# Antibody swaps against transcription-repair coupling factor

The target is transcription-repair coupling factor from Gammaproteobacteria (residues unprefixed): MDNTYLTTSELSKRIKYDERVIREQLKDSVLFEGVHYIRPFGGRKILFIWERVEEEMLSGVSMQSLITGL

The starting antibody Fv (heavy chain H:, light chain L:, each numbered sequentially) is: VH: QVQLVQSGAEVKKPGASVKVSCKASGYTFTKYAIHWVRQAPGQGLEWIGYIRPDNGDTYYNQKFKNRVTMTRDTSTSTAYMELSRLRSEDTAVYYCARWEFRYDRGVAVLAIWGQGTTLTVSS VL: DIQMTQSPSSLSASVGDRVTITCKASQSLLFNGNNFLNWYQQKPGKAPKLLIYAASSLQSGVPSRFSGSGSGTDFTLTISPVQAEDFATYYCQQTVSRQQTFGAGTKLELK

Co-folded model of the target and the binder:
């Protein structure tokens, strides 16, 4: 099964979370390196793994609740 | 056709337990969380909790956390909710519902519901 | 817990009327431009049916006479014009927190 890799901008358009929210609030609080995103060649570029992000969206809670503790 | 079909009505005495089933069809069962919601006669909807069918993780409304257990059987695409130490106040219709994401607005909903299972708890 | 207060608890209307149902949350349901507020319709003996998500978006197959508005803590469901099949109970639901909650419901009855 091939994964779908998305830039932050592409993910933002798919899930309707602003890019700033994704980078500053979801990344490393809900979406983790090696699980939901990768850094190709160890560089600064981040690619999200769509299938892993979608699993969190369908997990039973809204993702923002996990960062706010609500 | 996506469908959630629940087990039949139950009559129990106080102190007993009940286990309600919710069989999914028409989709990949492990992909979507299943929520449970109840409704006492003449009353509103009360959220009980959810189960994530891929790994079995659960989260319960604090009101029920010591009396409710949610499980699933991925081989039969069936979610279960068990409520123990029943009281007359547990008399209600119990629904399962599938958690879905609305990509156009970035929010989640309960769009697919089972038909409900009536539980009567009486002496 | 986020408390959801609906008003009125019941109302009577005739076919053709405009009706408004309100839902107030004890905390904001807005996160970064998204309102985590849904509306459901329920008829006796039936499971709830999703009508509106994100405060204002119509679920597929729902007639345009249903509309939702509001943001933050104050939300409104409007039915205009009311049809015979709209006599039912309406519930708001918040999904902004892990502990989800519904309003107590508003029953719309035929006058």
């Amino acid at each position: 099964m091939d994964n779908t890799y998305l830039t932050t901008s592409e993910l933002s358009k798919r899930i309707k979370y602003d890019e700033r929210v994704i980078r500053e609030q979801l990344k490393d609080s809900v979406l983790f390196e090696g699980v939901h995103y990768i850094r190709p060649f160890g560089g600064r570029k981040i690619l999200f793994i769509w299938e892993r992000v979608e699993e969190e969206m369908l997990s039973g809670v809204s993702m923002q609740s996990l960062i706010t503790g609500l | 056709q996506v469908q959630l079909v629940q087990s039949g009505a139950e009559v129990k005495k106080p102190g007993a337990s009940v286990k309600v089933s919710c069989k999914a069809s028409g989709y990949t069962f492990t992909k979507y969380a299943i929520h449970w919601v109840r409704q006492a006669p003449g009353q509103g909807l009360e959220w009980i909790g959810y189960i994530r069918p891929d790994n079995g993780d659960t989260y319960y409304n604090q009101k029920f956390k010591n009396r409710v257990t949610m499980t699933r059987d991925t081989s039969t695409s069936t979610a279960y909710m068990e409520l123990s130490r029943l009281r007359s106040e547990d008399t209600a219709v119990y629904y399962c519902a599938r958690w879905e994401f609305r990509y156009d607005r970035g929010v989640a909903v309960l769009a697919i519901w089972g038909q409900g299972t009536t539980l009567t708890v009486s002496s | 817990d986020i408390q959801m207060t609906q008003s009125p608890s019941s109302l009577s209307a005739s076919v053709g009327d405009r009706v408004t149902i309100t839902c107030k949350a004890s905390q904001s349901l807005l996160f970064n431009g998204n309102n985590f507020l849904n509306w459901y319709q329920q008829k006796p003996g039936k499971a709830p049916k999703l009508l509106i998500y994100a405060a204002s978006s119509l679920q597929s197959g729902v007639p345009s006479r249903f509309s939702g508005s509001g943001s933050g803590t104050d939300f409104t469901l409007t039915i205009s014009p009311v049809q015979a099949e709209d006599f039912a109970t309406y519930y708001c639901q918040q999904t902004v927190s892990r502990q989800q909650t519904f309003g107590a419901g508003t029953k719309l009855e035929l006058k």

All structures and changes in binding here are computed, not measured.

## Mutant 1

Would H:D54S, H:F101W and L:N32D together hurt the antibody's grip on the target?

Prediction: No, they would improve it, and this mutant becomes the baseline. In CDR-L1, L:D32 keeps its contacts with D18 and V21, adds Y17 and hydrogen-bonds to the D18 backbone, despite their like charges. H:W101 keeps M57 but loses I15, and position H:54 makes no lasting contact either way. H:R52 gains a bond to the E55 backbone. The new hydrogen bonds may explain the gain, but no single swap can be credited.

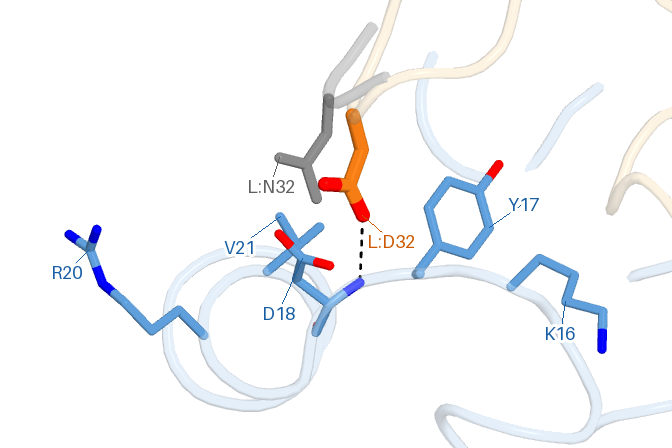
L:N32D beside target Y17, D18 and V21, with the old side chain gray, the new one orange and target residues blue. Dashes in these pictures mark polar contacts in a single prediction; the text counts only contacts that most of the models share.

## Mutant 2

Claim: the mutant with L:D32N, L:F36Y and L:R98L binds better than the baseline. Agree or disagree?

Prediction: Disagree; it binds far worse. In the baseline, L:D32 bonds to D18, L:F36 rests against S62 and Q64, and L:R98 touches V61 and pairs backbones with L70. The mutant cannot be placed reliably on the target, so the cause is unclear.

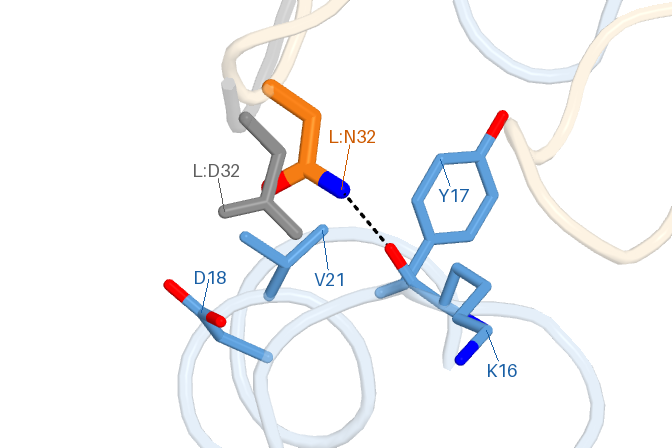
L:D32N with target K16, Y17, D18 and V21.

## Mutant 3

Does H:W99T strengthen or weaken the complex?

Prediction: It weakens it greatly, leaving no dependable bound structure. This CDR-H3 tryptophan hydrogen-bonds to the M57 backbone and lies against L58, G60 and V61. Threonine is probably too small to cover that stretch.

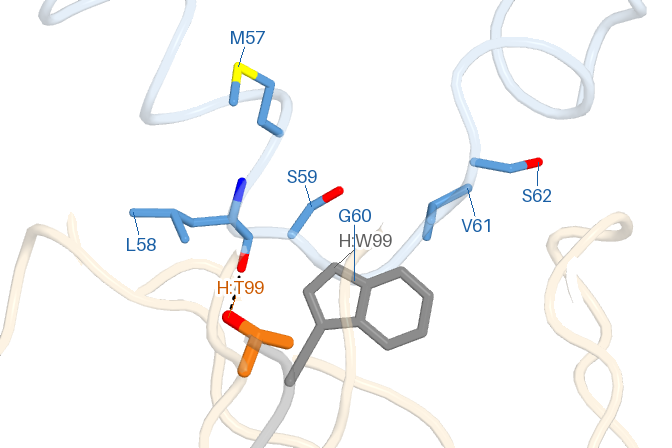
H:W99T with target M57 through S62.

## Mutant 4

What is the expected binding outcome of H:A33G, H:W99P and L:Q100L?

Prediction: Probably diminished binding. H:P99 touches only S59 and G60, and has no donor for the M57 hydrogen bond. H:G33 keeps its backbone bond to L58, while L:L100 gives up a faint contact with G60. Nearby, H:H35 shifts its bond from G60 to S59, and H:Y50 and H:R52 lose some packing. Given mutant 3, the missing tryptophan is the likeliest cause.

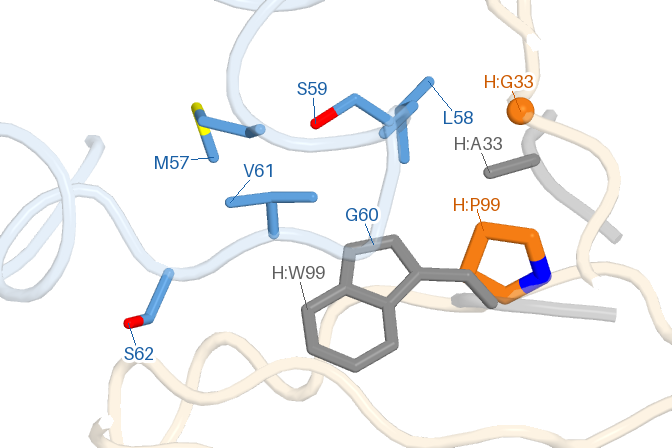
H:W99P and H:A33G with target M57 through S62.

## Mutant 5

Is the effect of H:R52I, H:G106L and L:F36Y on affinity positive, negative or null?

Prediction: Strongly negative, and no trustworthy complex emerges. Isoleucine cannot reproduce the salt bridge from H:R52 to E56, and leucine may crowd the spot where H:G106 grazes I15, K16 and Y17. L:F36Y adds a hydroxyl to a ring beside S62 and Q64. Their effects cannot be separated.

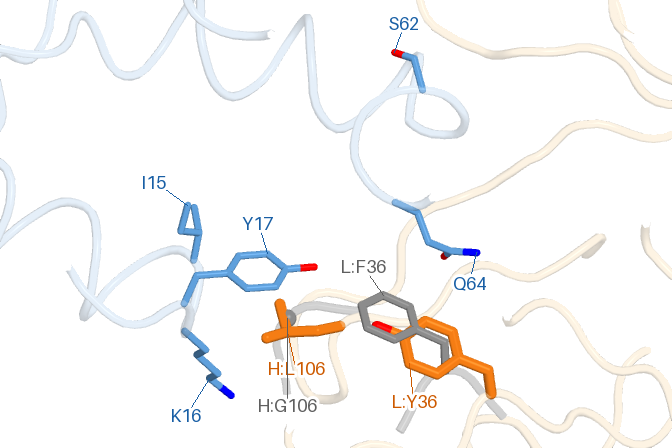
L:F36Y and H:G106L with target I15, K16, Y17, S62 and Q64.

## Mutant 6

Could you tell me whether H:A33G alone weakens or strengthens the grip?

Prediction: It strengthens it, and the swap joins the baseline. This CDR-H1 position keeps its backbone bond to L58 and loses the methyl group's contact with S59, while H:W99 now reaches S62. Removing the methyl may let the target settle more snugly against the heavy chain.

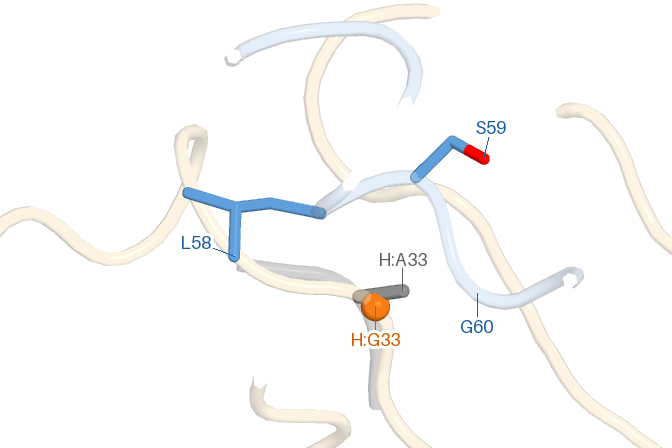
H:A33G with target L58, S59 and G60.

## Mutant 7

Would H:Y50R, H:R52L and H:D104A hurt the antibody's hold?

Prediction: Yes, they would weaken binding severely. The swaps remove an aromatic ring from G60 and V61, the arginine that bonds to E55 and E56, and an aspartate that brushes K16. The two CDR-H2 losses seem the likelier culprits, although the mutant's binding geometry is too uncertain to tell.

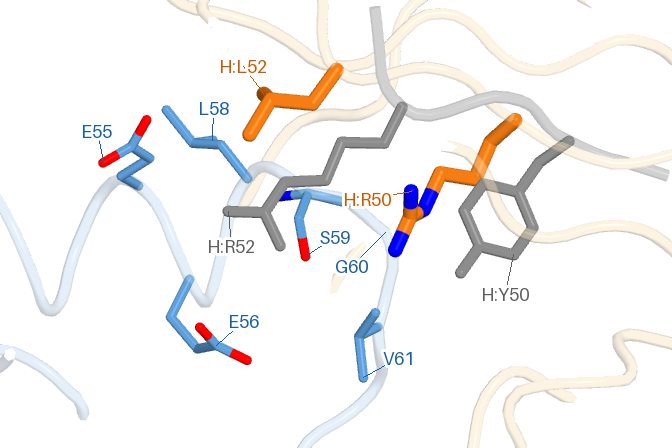
H:R52L and H:Y50R with target E55, E56, S59, G60 and V61.

## Mutant 8

Claim: H:W101F, H:Y103F and L:D32N make a better binder than the baseline. Agree or disagree?

Prediction: Disagree; binding is much worse. H:F103 still lies against W50 and M57, but without the hydroxyl it loses the hydrogen bond to E54. H:F101 keeps M57. L:N32 bonds to the K16 and D18 backbones, yet both it and L:F31 leave V21, and L:N34 loses its bond to K16. Either region could account for the drop.

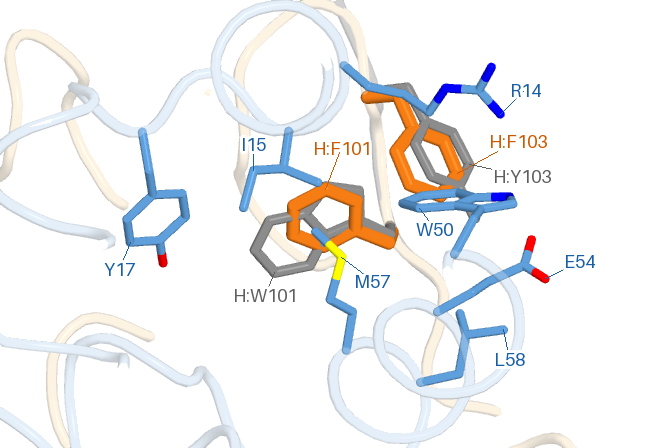
H:Y103F and H:W101F with target I15, W50, E54 and M57.

## Mutant 9

Do H:R105Y, L:D32P and L:V96A strengthen or weaken the complex?

Prediction: They weaken it. L:P32 retains V21 but loses Y17 and the bond to D18. Position H:105 still only skims K16, and L:A96 preserves the backbone bond to Q64. The contacts therefore point toward the proline, though it is not tested alone.

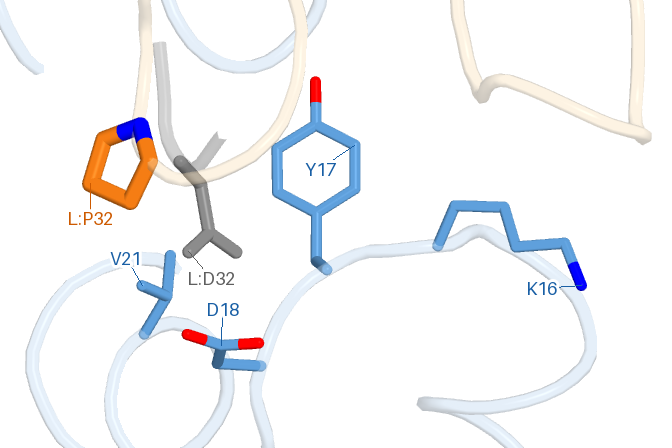
L:D32P with target Y17, D18 and V21.

## Mutant 10

What is the expected binding outcome of H:Y103E?

Prediction: Probably about unchanged, and the baseline keeps tyrosine. Glutamate gives up the contacts with W50, E54 and M57, while its backbone bonds to K16. That bond, perhaps helped by a negative charge near the lysine, may offset the lost packing.

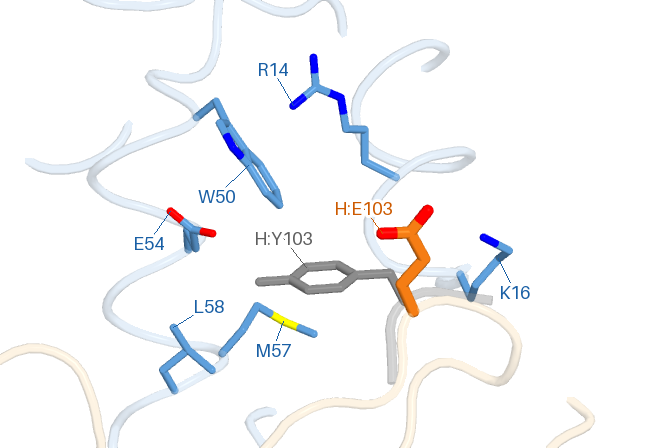
H:Y103E with target K16, W50, E54 and M57.

## Mutant 11

Is the effect of H:W101F, L:F36Y and L:T95L on affinity positive, negative or null?

Prediction: Positive, and all three enter the baseline. H:F101 regains I15 alongside M57, a hydrophobic pair suited to phenylalanine. L:Y36 stays against Q64, while L:L95 loses the backbone bond to S62 and only grazes Q64. Elsewhere, the H:Y103 backbone bonds to K16 and L:F31 reaches I67. These gains plausibly outweigh the lost bond, but the credit belongs to the combination.

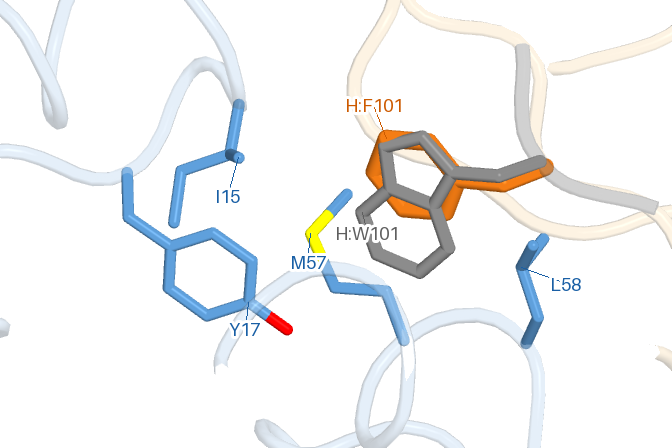
H:W101F with target I15, Y17, M57 and L58.

## Mutant 12

Could you tell me whether H:R52S loosens or tightens the grip?

Prediction: It loosens it. Serine stays against S59 and bonds to its backbone, but loses the E56 salt bridge and the bond to the E55 backbone. This acidic patch appears to reward arginine's reach and positive charge.

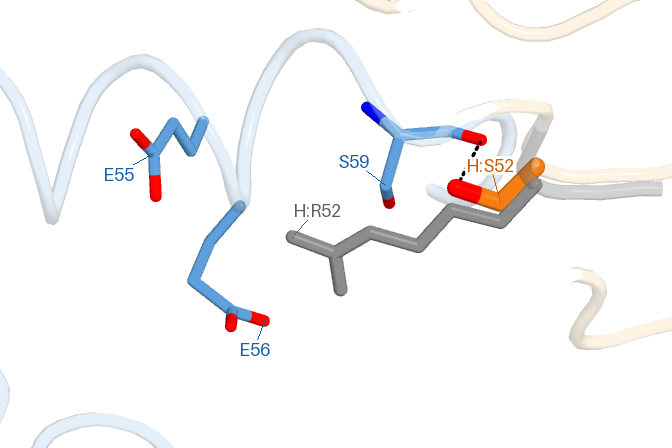
H:R52S with target E55, E56 and S59.

## Mutant 13

Would H:Y32K, L:D32R and L:V96S hurt binding?

Prediction: Yes, badly, and the complex can no longer be modelled with confidence. In the baseline, H:Y32 leans on L58 and L:V96 on L70, and lysine and serine are probably poor partners for those leucines. Arginine might attract D18, but could be too bulky to replace L:D32. No one cause is isolated.

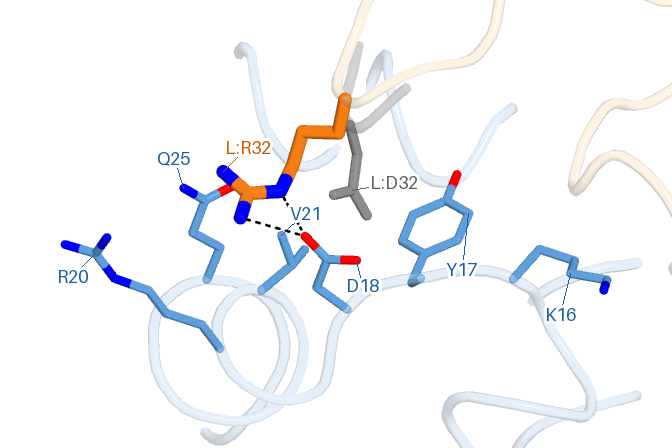
L:D32R with target D18, R20, V21 and Q25.

## Mutant 14

Claim: H:Y103A binds better than the baseline. Agree or disagree?

Prediction: Disagree; it binds far worse. Alanine loses the packing against W50 and M57 and the bonds to E54 and K16, making only glancing contact with R14 through K16. H:R52 also loses its E55 bond, and a new bond from L:Y36 to Y17 does not compensate. Since glutamate is tolerated in mutant 10, the problem may be losing the ring with no polar interaction to replace it.

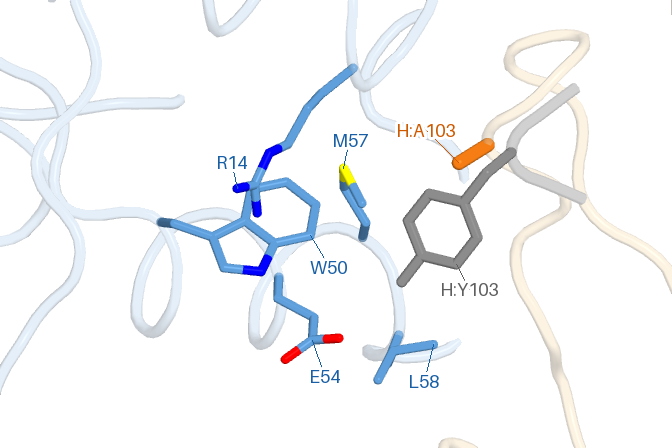
H:Y103A with target R14, W50, E54 and M57.

## Mutant 15

Do H:G33A, H:W99P and L:D32N strengthen or weaken the complex?

Prediction: They weaken it sharply. H:P99 again loses the M57 bond and most of tryptophan's packing, with H:H35, H:Y50 and H:R52 disturbed as in mutant 4. H:A33 regains S59, and L:N32 trades D18 and V21 for a bond to Q25. Proline is the main suspect, although undoing the favorable glycine probably contributes.

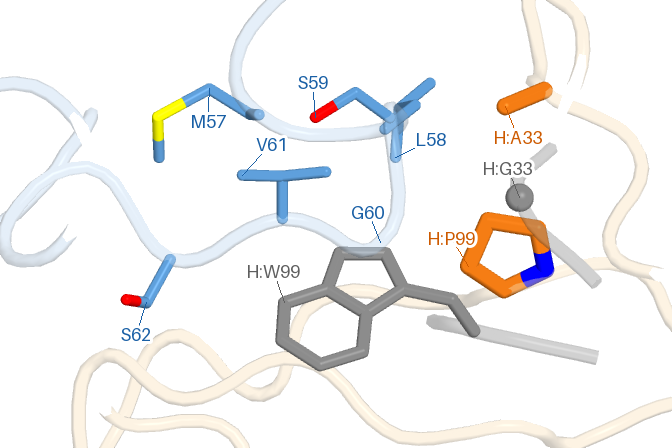
H:W99P and H:G33A with target M57 through S62.

## Which design comes out best?

Mutant 11 does, and it is predicted to bind far better than the start, with a confidently modelled interface. It carries H:A33G, H:D54S, L:N32D, L:F36Y and L:T95L, with the original H:F101 restored.

Its sequence is: VH: QVQLVQSGAEVKKPGASVKVSCKASGYTFTKYGIHWVRQAPGQGLEWIGYIRPSNGDTYYNQKFKNRVTMTRDTSTSTAYMELSRLRSEDTAVYYCARWEFRYDRGVAVLAIWGQGTTLTVSS VL: DIQMTQSPSSLSASVGDRVTITCKASQSLLFDGNNYLNWYQQKPGKAPKLLIYAASSLQSGVPSRFSGSGSGTDFTLTISPVQAEDFATYYCQQLVSRQQTFGAGTKLELK

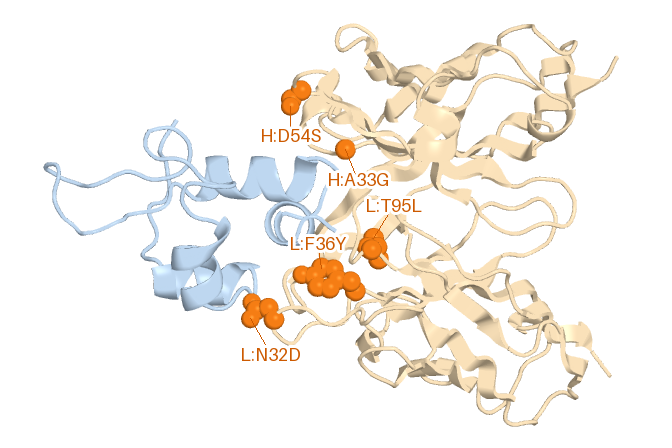
The whole final complex, with the target pale blue, the antibody pale orange and side chains that differ from the start as orange spheres.

## What does this target want from a binder?

The predictions favor a close fit along target M57 through S62, with a large tryptophan at H:99 and glycine at H:33, supported by H:H35 and H:Y50. They favor arginine at H:52 for E55 and E56. At H:103, tyrosine combines packing with hydrogen bonds, though glutamate does about as well. H:F101 covers I15 and M57 in the best design.

On the light chain, aspartate at L:32 bonds to the D18 backbone and appears in every improved mutant, although that position is never varied alone. Aromatic rings at L:31 and L:36 meet Q64, while the CDR-L3 backbone holds Q64 and L70.

The predictions argue against threonine or proline at H:99, alanine at H:103 and shorter, uncharged side chains at H:52. Swaps seen only in combinations deserve more caution: L:F36Y appears in two large predicted losses and also in the best design.